The target was the flagellar assembly factor FliW from Planctomycetota.

Target sequence: MEAESHLLTIASTRFGELQLEEDDLLYFPDGLLGLESCQRWILLIDWDHAACGWLQSATVPEIALAVVSPRRFVPDYQIRTTPAELQSLQLENLTEAQVLVIVGKNSCGQTLNLKAPLILNPTHRLGRQIIAKGDLPVRYVLPLSPTQLLKLAS

Starting nanobody (numbered sequentially, as is the target): QVQLQESGGGLVQAGGSLRLSCAASGSFISLVRMGWYRQAPGKEREFVATISSSGSTKYADSVKGRFTISRDNAKNTVYLQMNSLKPEDTAVYYCAVPLLLNPPRGEPLAYWGQGTQVTVSS

Predicted complex (target, then binder):
Amino acid sequence: MEAESHLLTIASTRFGELQLEEDDLLYFPDGLLGLESCQRWILLIDWDHAACGWLQSATVPEIALAVVSPRRFVPDYQIRTTPAELQSLQLENLTEAQVLVIVGKNSCGQTLNLKAPLILNPTHRLGRQIIAKGDLPVRYVLPLSPTQLLKLAS
Amino acid sequence: QVQLQESGGGLVQAGGSLRLSCAASGSFISLVRMGWYRQAPGKEREFVATISSSGSTKYADSVKGRFTISRDNAKNTVYLQMNSLKPEDTAVYYCAVPLLLNPPRGEPLAYWGQGTQVTVSS
């Protein structure tokens, strides 16, 4: 058996050169809000904070977004969306979906964009950013102490 | 922290089979590549097999055709089915997650469990 995945080197201003396989990439067909041309991304998981990571653009070295698993910080977090918004993800059932939210920063500290989560299908490596229904904050301030704040957003 | 727990090792006769499991904890594990490495007494740790989140696999030449890696993303678990075992397969087998930020000091694959012993008798 001689199947081989393609090796890639991805430049990141934050992380340096990353050597990975094409099958490590996540594909967002519509990009992200404000970054519609960025369709290929790699997720790097933080050893120290298992609910945290970085979503690095595979094509624009300067673009990396801090992300977290939102229910680790907001246990009651729920997303209401339509089947049409999730159709492109090719999910066989919703329990397969993984949810990330982008970490930002304001004068009050680190924030989570709970209004516009990223929904991912790990089997097909597809992702989509949606605008969830209901009253969810775009800048939910994390209630963690300064020593527990994530070193993710710059 | 991310934690990895290997199981399923043991003592088996040459020609026999074993199935190893690695249960992983941590958010997003289903989105990343996982793999198996092994270390025999007196040798360096070596690559055995890897599997992407979509199921694409790679194997070391020494195990191709005998070992099969698979994963169950709903359980955050990766498996190594080992068939036609040889005494040369005797080693401690480690589960690993290759693409990590801030790994413990050491190599990029420092993020692995305690391992599970596989012993193949002739």

All structures and binding effects described here are model predictions, and experiments might show something different.

## Variant 1

Ile29→Tyr + Arg33→Tyr, both in the binder's CDR1 loop, was predicted to be very harmful. Ile29 had only grazed target Ile45, but Arg33 had formed salt bridges with target Glu21 and Asp24, which neutral tyrosine cannot make. The variant could not be placed reliably, so lost charge pairing was only a plausible explanation. The starting design remained the incumbent.

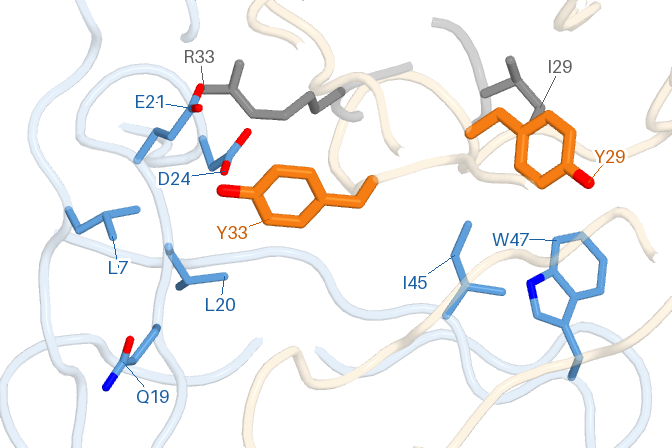
Ile29→Tyr + Arg33→Tyr near target Glu21, Asp24, Ile45 and Trp47, with old side chains in gray, new ones in orange and target residues in blue. Only one of the repeated predictions is pictured each time, with dashes for its possible hydrogen bonds; a bond that most other predictions lack is treated as absent in the text.

## Variant 2

With Phe28→Asn + Ser30→Arg in CDR1, the nanobody was expected to be a much weaker binder. Phe28 had nestled in a largely hydrophobic patch including target Leu43, Ile45, Val68 and Leu100, while Ser30 lay against target Pro122. No dependable binding arrangement emerged. Polar asparagine probably filled that patch poorly, though the long arginine may also have interfered.

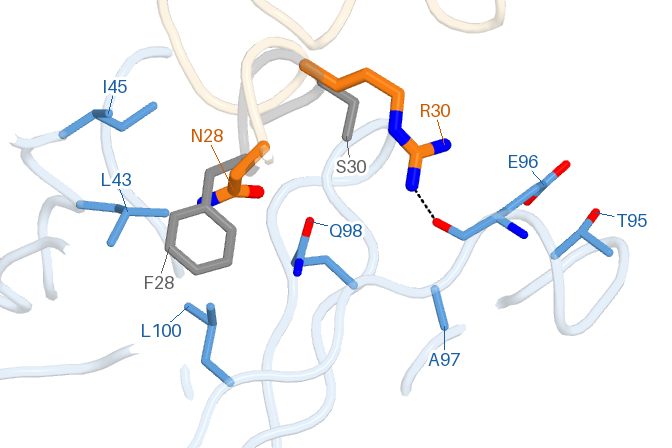
Phe28→Asn + Ser30→Arg with target Leu43, Ile45, Gln98 and Leu100.

## Variant 3

Arg33→Thr + Tyr59→Ile was predicted to impair binding severely, and the variant's position on the target was uncertain. Tyr59, in CDR2, had made no lasting target contact. Suspicion therefore fell on position 33, where short, uncharged threonine could not reproduce the salt bridges to target Glu21 and Asp24, although Tyr59 may have supported the nanobody's own fold.

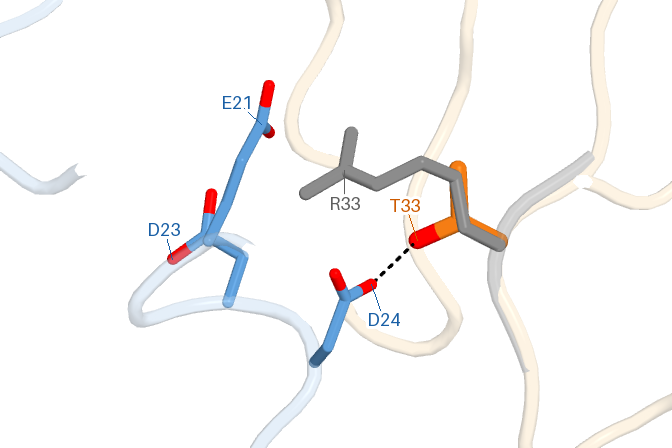
Arg33→Thr beside target Glu21, Asp23 and Asp24.

## Variant 4

The CDR3 pair Leu101→His + Tyr111→Phe was predicted to be harmless but brought no gain, so the incumbent stayed. Leu101 had contacted target Phe15, Leu44, Ile45 and Trp54, with backbone hydrogen bonds to target Ile45 and Trp47. Histidine kept only the Phe15 contact, and binder Ser27 lost its backbone bond to target Ala50. Phe111 rested against target Trp47 as tyrosine had. The contacts did not explain why these losses were tolerated.

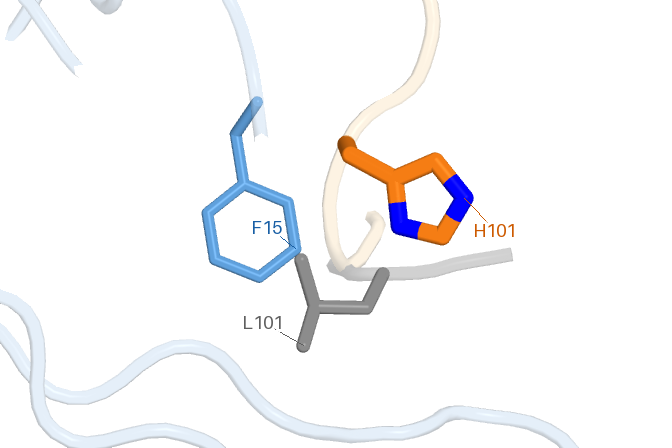
Leu101→His near target Phe15, with the old binder laid onto the new pose.

## Variant 5

Arg33→Lys + Tyr111→Leu was predicted to be harmful. Lysine preserved the salt bridges to target Glu21 and Asp24 and added one to Asp23, while Leu111 still touched target Trp47, so the contacts offered no obvious cause. Arginine's broad guanidinium group or tyrosine's aromatic ring may have fitted better than its replacement.

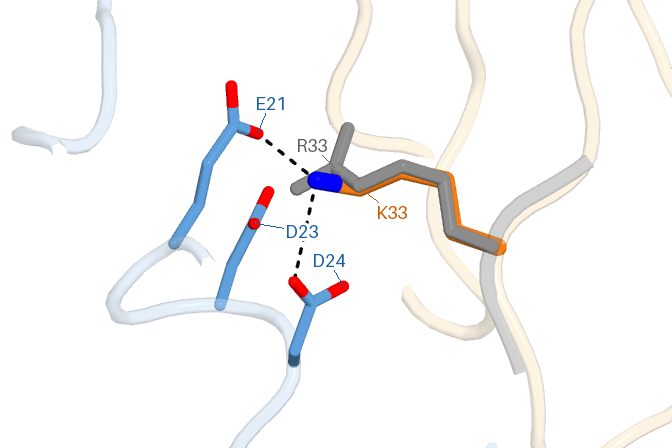
Arg33→Lys among target Glu21, Asp23 and Asp24.

## Variant 6

Val32→Trp + Pro104→Asp was predicted to impair binding greatly. Val32 in CDR1 had met target Ile45, and Pro104 in CDR3 had leaned on target Trp47. The new complex was too uncertain to read. Tryptophan may have crowded a snug site, or aspartate may have loosened the loop and put charge against a nonpolar surface.

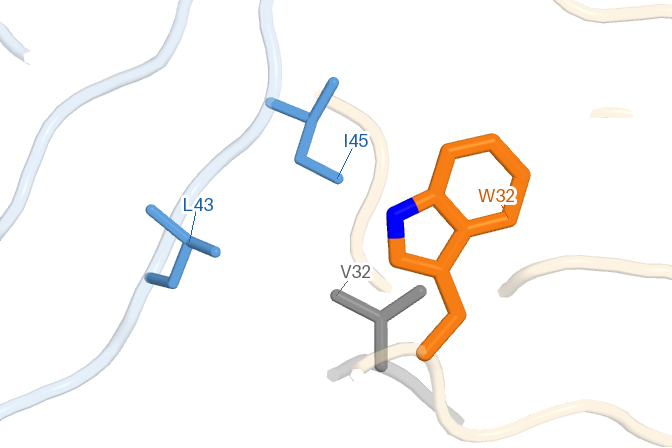
Val32→Trp next to target Leu43 and Ile45.

## Variant 7

Lys58→Phe + Leu99→Asn was predicted to improve binding, and this variant became the incumbent. In CDR2, Phe58 gave up lysine's salt bridge to target Glu21 and found no steady partner. In CDR3, Leu99 had lain against target Asp24, whereas Asn99 lightly brushed target Ile45, Asp46 and Trp47.

The whole binder shifted. Its Val32 gained contact with target Trp47 and its Lys64 formed a salt bridge with target Glu2, while its Ser27 lost hydrogen bonds to target Ala50 and Arg72. The benefit may have come from this repositioning more than from either side chain's own contacts.

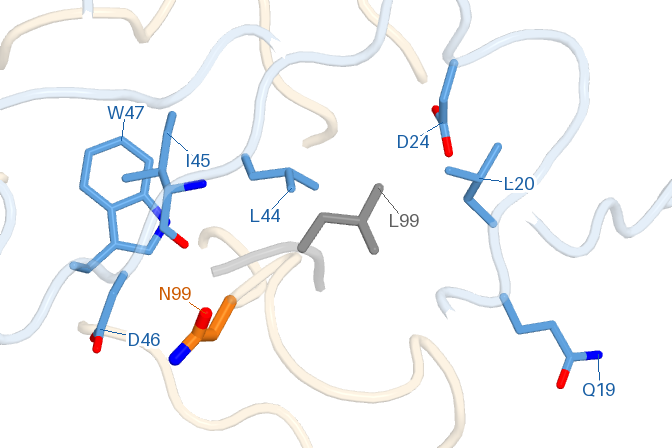
Leu99→Asn with target Asp24, Ile45, Asp46 and Trp47.

## Variant 8

Adding Leu100→Ile + Leu101→Gly in CDR3 gave what was expected to be a stronger binder, and both substitutions were carried forward. Binder Leu100 had touched only target Leu44, while Leu101 covered target Phe15, Leu44, Ile45 and Asp46. Ile100 took over that whole surface and formed a backbone hydrogen bond with Ile45, leaving Gly101 just within reach of target Leu18. Isoleucine favors an extended backbone, and glycine may have given it room to settle there.

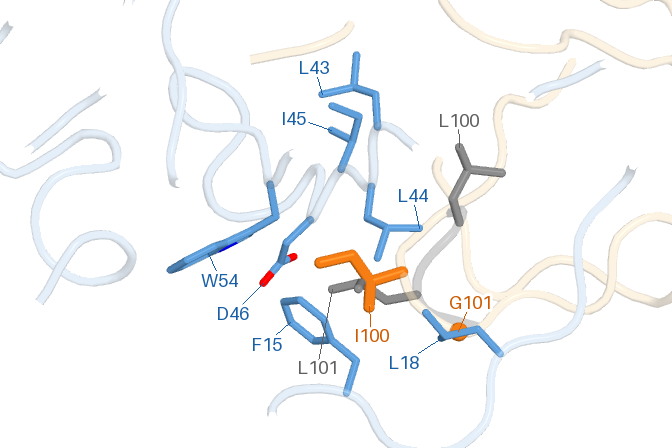
Leu100→Ile + Leu101→Gly with target Phe15, Leu18, Leu44, Ile45 and Asp46.

## Variant 9

Gly101→Asp + Arg105→Thr, also in CDR3, was predicted to be very harmful. Arg105 had formed a salt bridge with target Glu21, hydrogen-bonded to the backbone of target Ser5 and lain along target Leu7. Threonine kept none of this, and Asp101 lost glycine's faint contact with target Leu18. Removing a positive charge while adding a negative one probably suited this acidic target poorly.

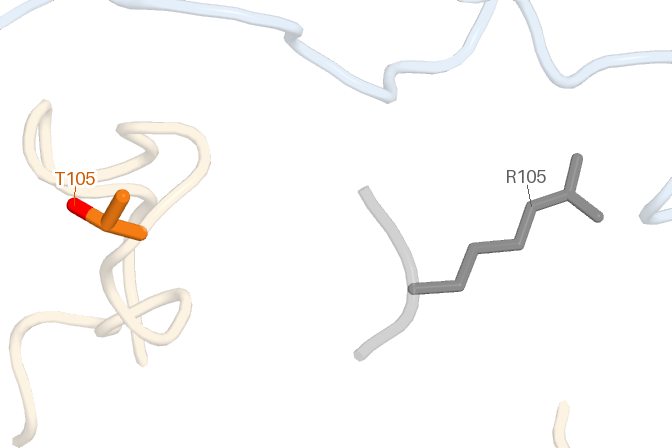
Arg105→Thr, with the old binder laid onto the new pose and no target residue near enough to draw.

## Variant 10

Val32→Ile + Asn99→Met was predicted to impair binding. In the incumbent, both residues touched target Trp47, and Asn99 also hydrogen-bonded to its backbone. The binder shifted, taking Ile32 to target Ile45 and Met99 to target Asp24 and Ile42. Binder Met99 and Gly101 made backbone bonds with target Ile45, and binder Pro103 reached Trp47, but binder Phe28 lost its Ile45 contact. The new arrangement apparently did not repay the loss of the old grip around Trp47.

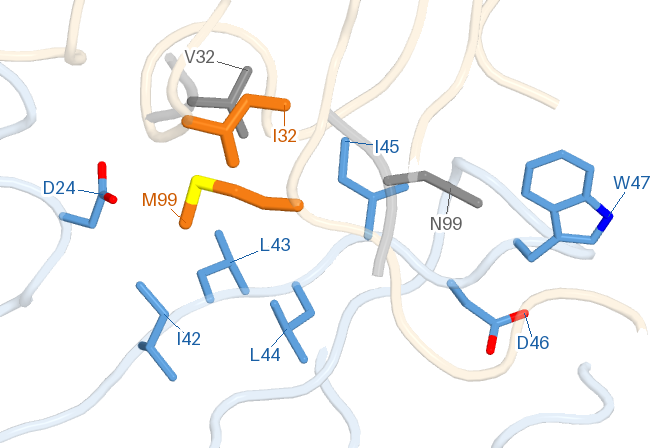
Val32→Ile + Asn99→Met with target Asp24, Ile42, Ile45 and Trp47.

## Variant 11

The variant carrying Ser30→Asp + Arg33→His was expected to be a far weaker binder. Ser30 had hydrogen-bonded to target Gln98 and sat against Pro122, whereas aspartate only skimmed them. His33 replaced arginine's salt bridge to target Asp24 with a hydrogen bond and lost contact with target Glu21. Binder Ile100 also left target Leu44. Histidine, usually neutral, was probably a poor stand-in beside these carboxylates.

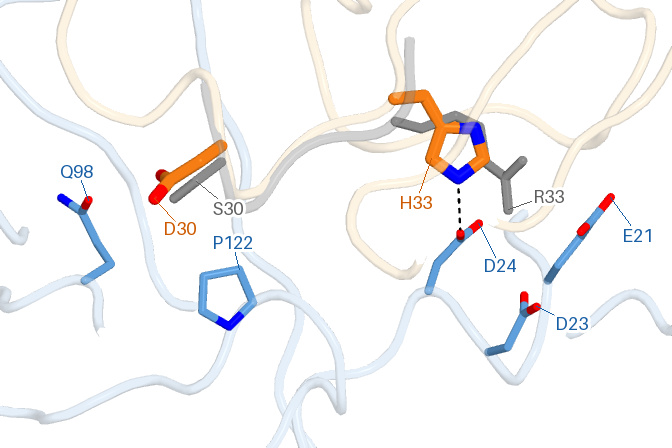
Ser30→Asp + Arg33→His with target Glu21, Asp24, Gln98 and Pro122.

## Variant 12

Ser30→Met + Leu31→Val was predicted to be highly harmful. Leu31 had reached target Leu43, Gln98, Leu120 and Pro122, and its backbone hydrogen-bonded to target Arg125. The shorter valine only grazed target Asp24 and Leu43, while Met30 traded serine's bond to target Gln98 for a faint touch on Ile45. The binder moved, losing hydrogen bonds from its Ser53 to target Arg125 and from its Pro98 and Asn99 to target Trp47. This CDR1 segment seemed to help position the other loops.

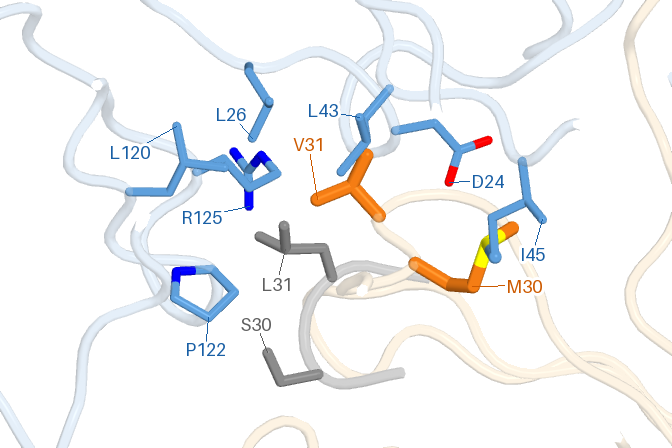
Ser30→Met + Leu31→Val with target Leu43, Ile45, Leu120, Pro122 and Arg125.

## Variant 13

Phe28→Ile + Ser54→Leu was predicted to be harmful. Isoleucine retained phenylalanine's contacts with target Leu43, Ile45 and Leu100 but no longer reached Cys52, Gly53, Val67 or Val68. Leu54 in CDR2 kept serine's contact with target Arg125 and added Asp23. Binder Arg33 gained a salt bridge to target Glu21, while binder Ser53 drew away from target Pro122. An underfilled patch around position 28 was a likely cost, suggesting that size mattered as well as hydrophobicity.

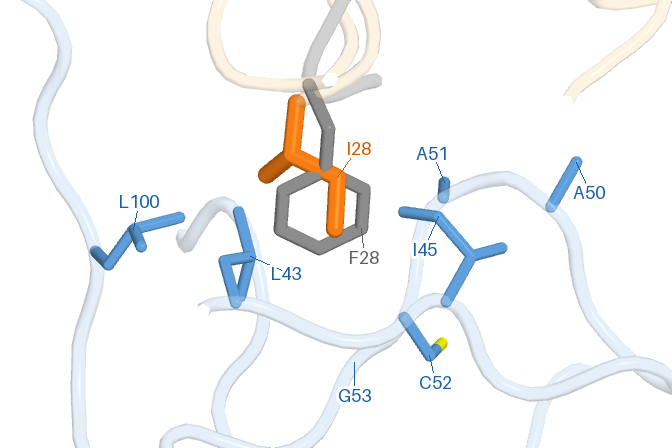
Phe28→Ile with target Leu43, Ile45, Cys52, Gly53 and Leu100.

## Variant 14

Ile29→Leu + Ser52→Asn was predicted to be helpful, and the variant replaced the incumbent. Leu29 settled against target Trp47, which isoleucine had scarcely reached. In CDR2, Ser52 had been at the edge of contact with target Asp24, whereas the longer asparagine hydrogen-bonded to it and to the backbone of target Asp23. Either modest change could have supplied the gain by closing a gap with suitable chemistry.

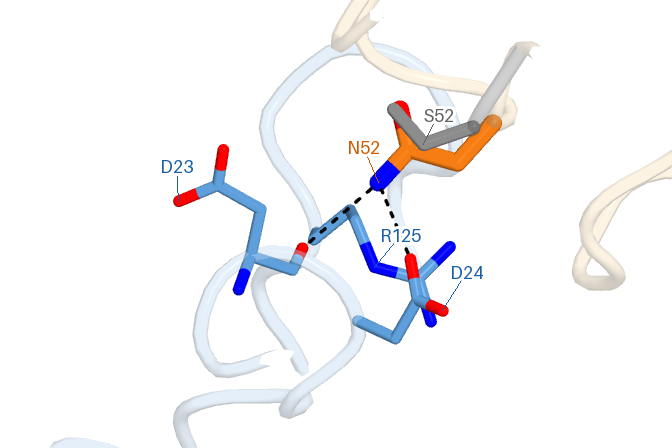
Ser52→Asn beside target Asp23, Asp24 and Arg125.

## Variant 15

Phe28→Lys + Tyr111→Met was predicted to impair binding sharply, and no trustworthy pose was found. Lysine put a charge where phenylalanine had filled the target's hydrophobic patch. Tyr111 had by now come to lie against target Trp47 and Asp48, hydrogen-bonding to both the side chain and backbone of Asp48. Methionine lacks its ring and hydroxyl, so either substitution could have been costly.

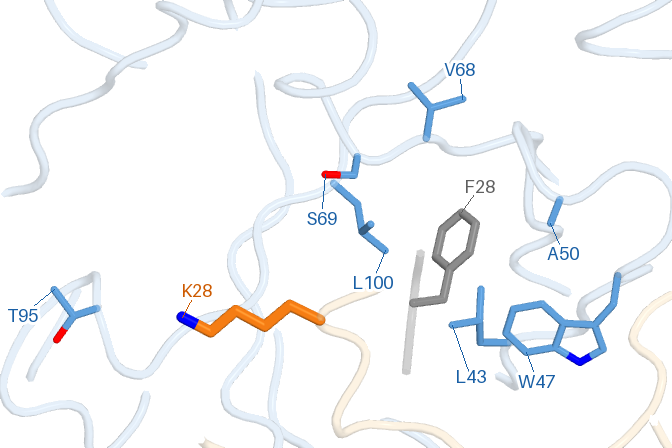
Phe28→Lys near target Leu43, Val68 and Leu100, with the variant laid onto the earlier design's pose.

## Variant 16

With Phe58→Arg + Asn99→Trp, a much weaker binder was expected. Phe58 had come to rest against target Ser5 and Glu21; arginine instead formed salt bridges with target Glu2 and Glu21 and touched His6. Trp99, however, lost asparagine's hydrogen bond to target Trp47 and made only glancing contact with it and Ile45. Binder Pro98 lost its backbone bond to Trp47, and binder Ile100 lost both its backbone bond to Ile45 and its contact with target Phe15. The bulky ring probably displaced CDR3, outweighing the new charge pairs.

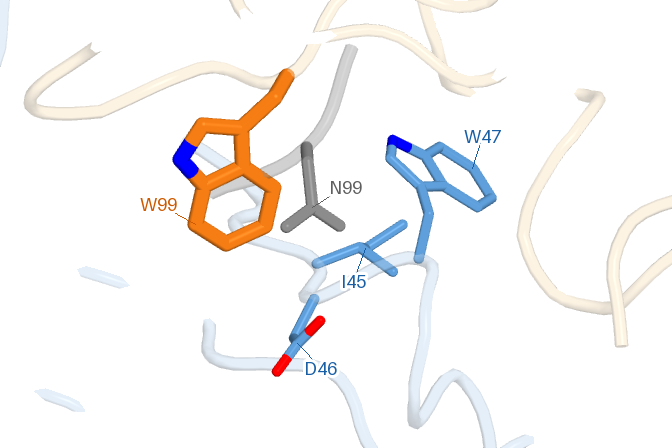
Asn99→Trp with target Ile45, Asp46 and Trp47.

## Variant 17

Arg33→Asn + Pro103→Ala was predicted to be very harmful, with the binder's placement left in doubt. Pro103 in CDR3 had hardly reached target Gln19, though it may have shaped the loop. Asparagine could not maintain Arg33's salt bridge to target Asp24, which was the more evident loss.

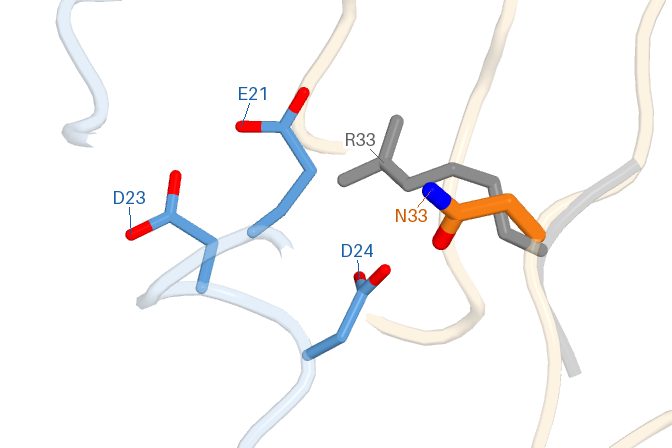
Arg33→Asn near target Glu21, Asp23 and Asp24, with the variant laid onto the earlier design's pose.

## What the predictions favor

The best design was variant 14, carrying Ile29→Leu + Ser52→Asn + Lys58→Phe + Leu99→Asn + Leu100→Ile + Leu101→Gly. Its interface was modelled with confidence, and it was expected to be a far stronger binder than the starting nanobody.

Final sequence: QVQLQESGGGLVQAGGSLRLSCAASGSFLSLVRMGWYRQAPGKEREFVATINSSGSTFYADSVKGRFTISRDNAKNTVYLQMNSLKPEDTAVYYCAVPNIGNPPRGEPLAYWGQGTQVTVSS

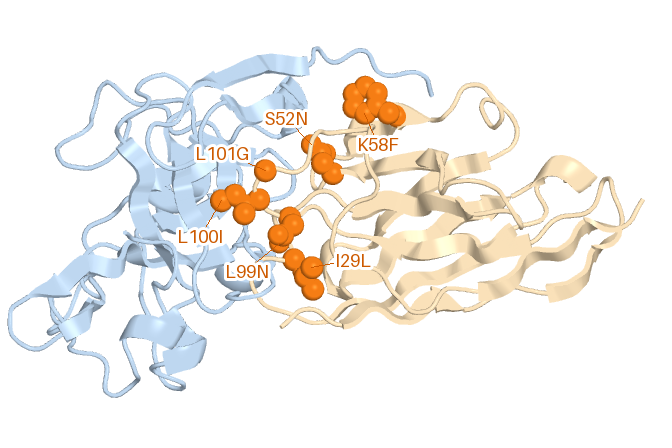
The final complex, with the target in pale blue, the binder in pale orange and side chains that differ from the start as orange spheres.

Substitutions were always tested in pairs, so preferences at single positions remain inferences. On the target's nonpolar surface, the predictions favored a large aromatic at binder position 28, covering target Leu43, Ile45 and Val68, and leucine at 31, reaching target Leu120 and Pro122. Binder Ile100, followed by glycine, lay against target Phe15 and Leu44 and paired its backbone with Ile45. Target Trp47 was surrounded by binder Leu29, Val32, Asn99 and Tyr111, with the last two also supplying hydrogen bonds.

The target's acidic stretch favored arginines at binder positions 33 and 105, facing Asp24 and Glu21 respectively, and asparagine at 52 to bond with Asp23 and Asp24. Small polar side chains served nearby, with binder Ser30 bonding to target Gln98 and binder Ser53 to target Arg125.

The predictions argued against smaller or polar residues at binder position 28, shortening Leu31, replacing Ser30 or either arginine, adding bulk at 32 or 99, and introducing negative charge. Extra salt bridges did not rescue variants that disturbed the close fit of CDR1 and CDR3.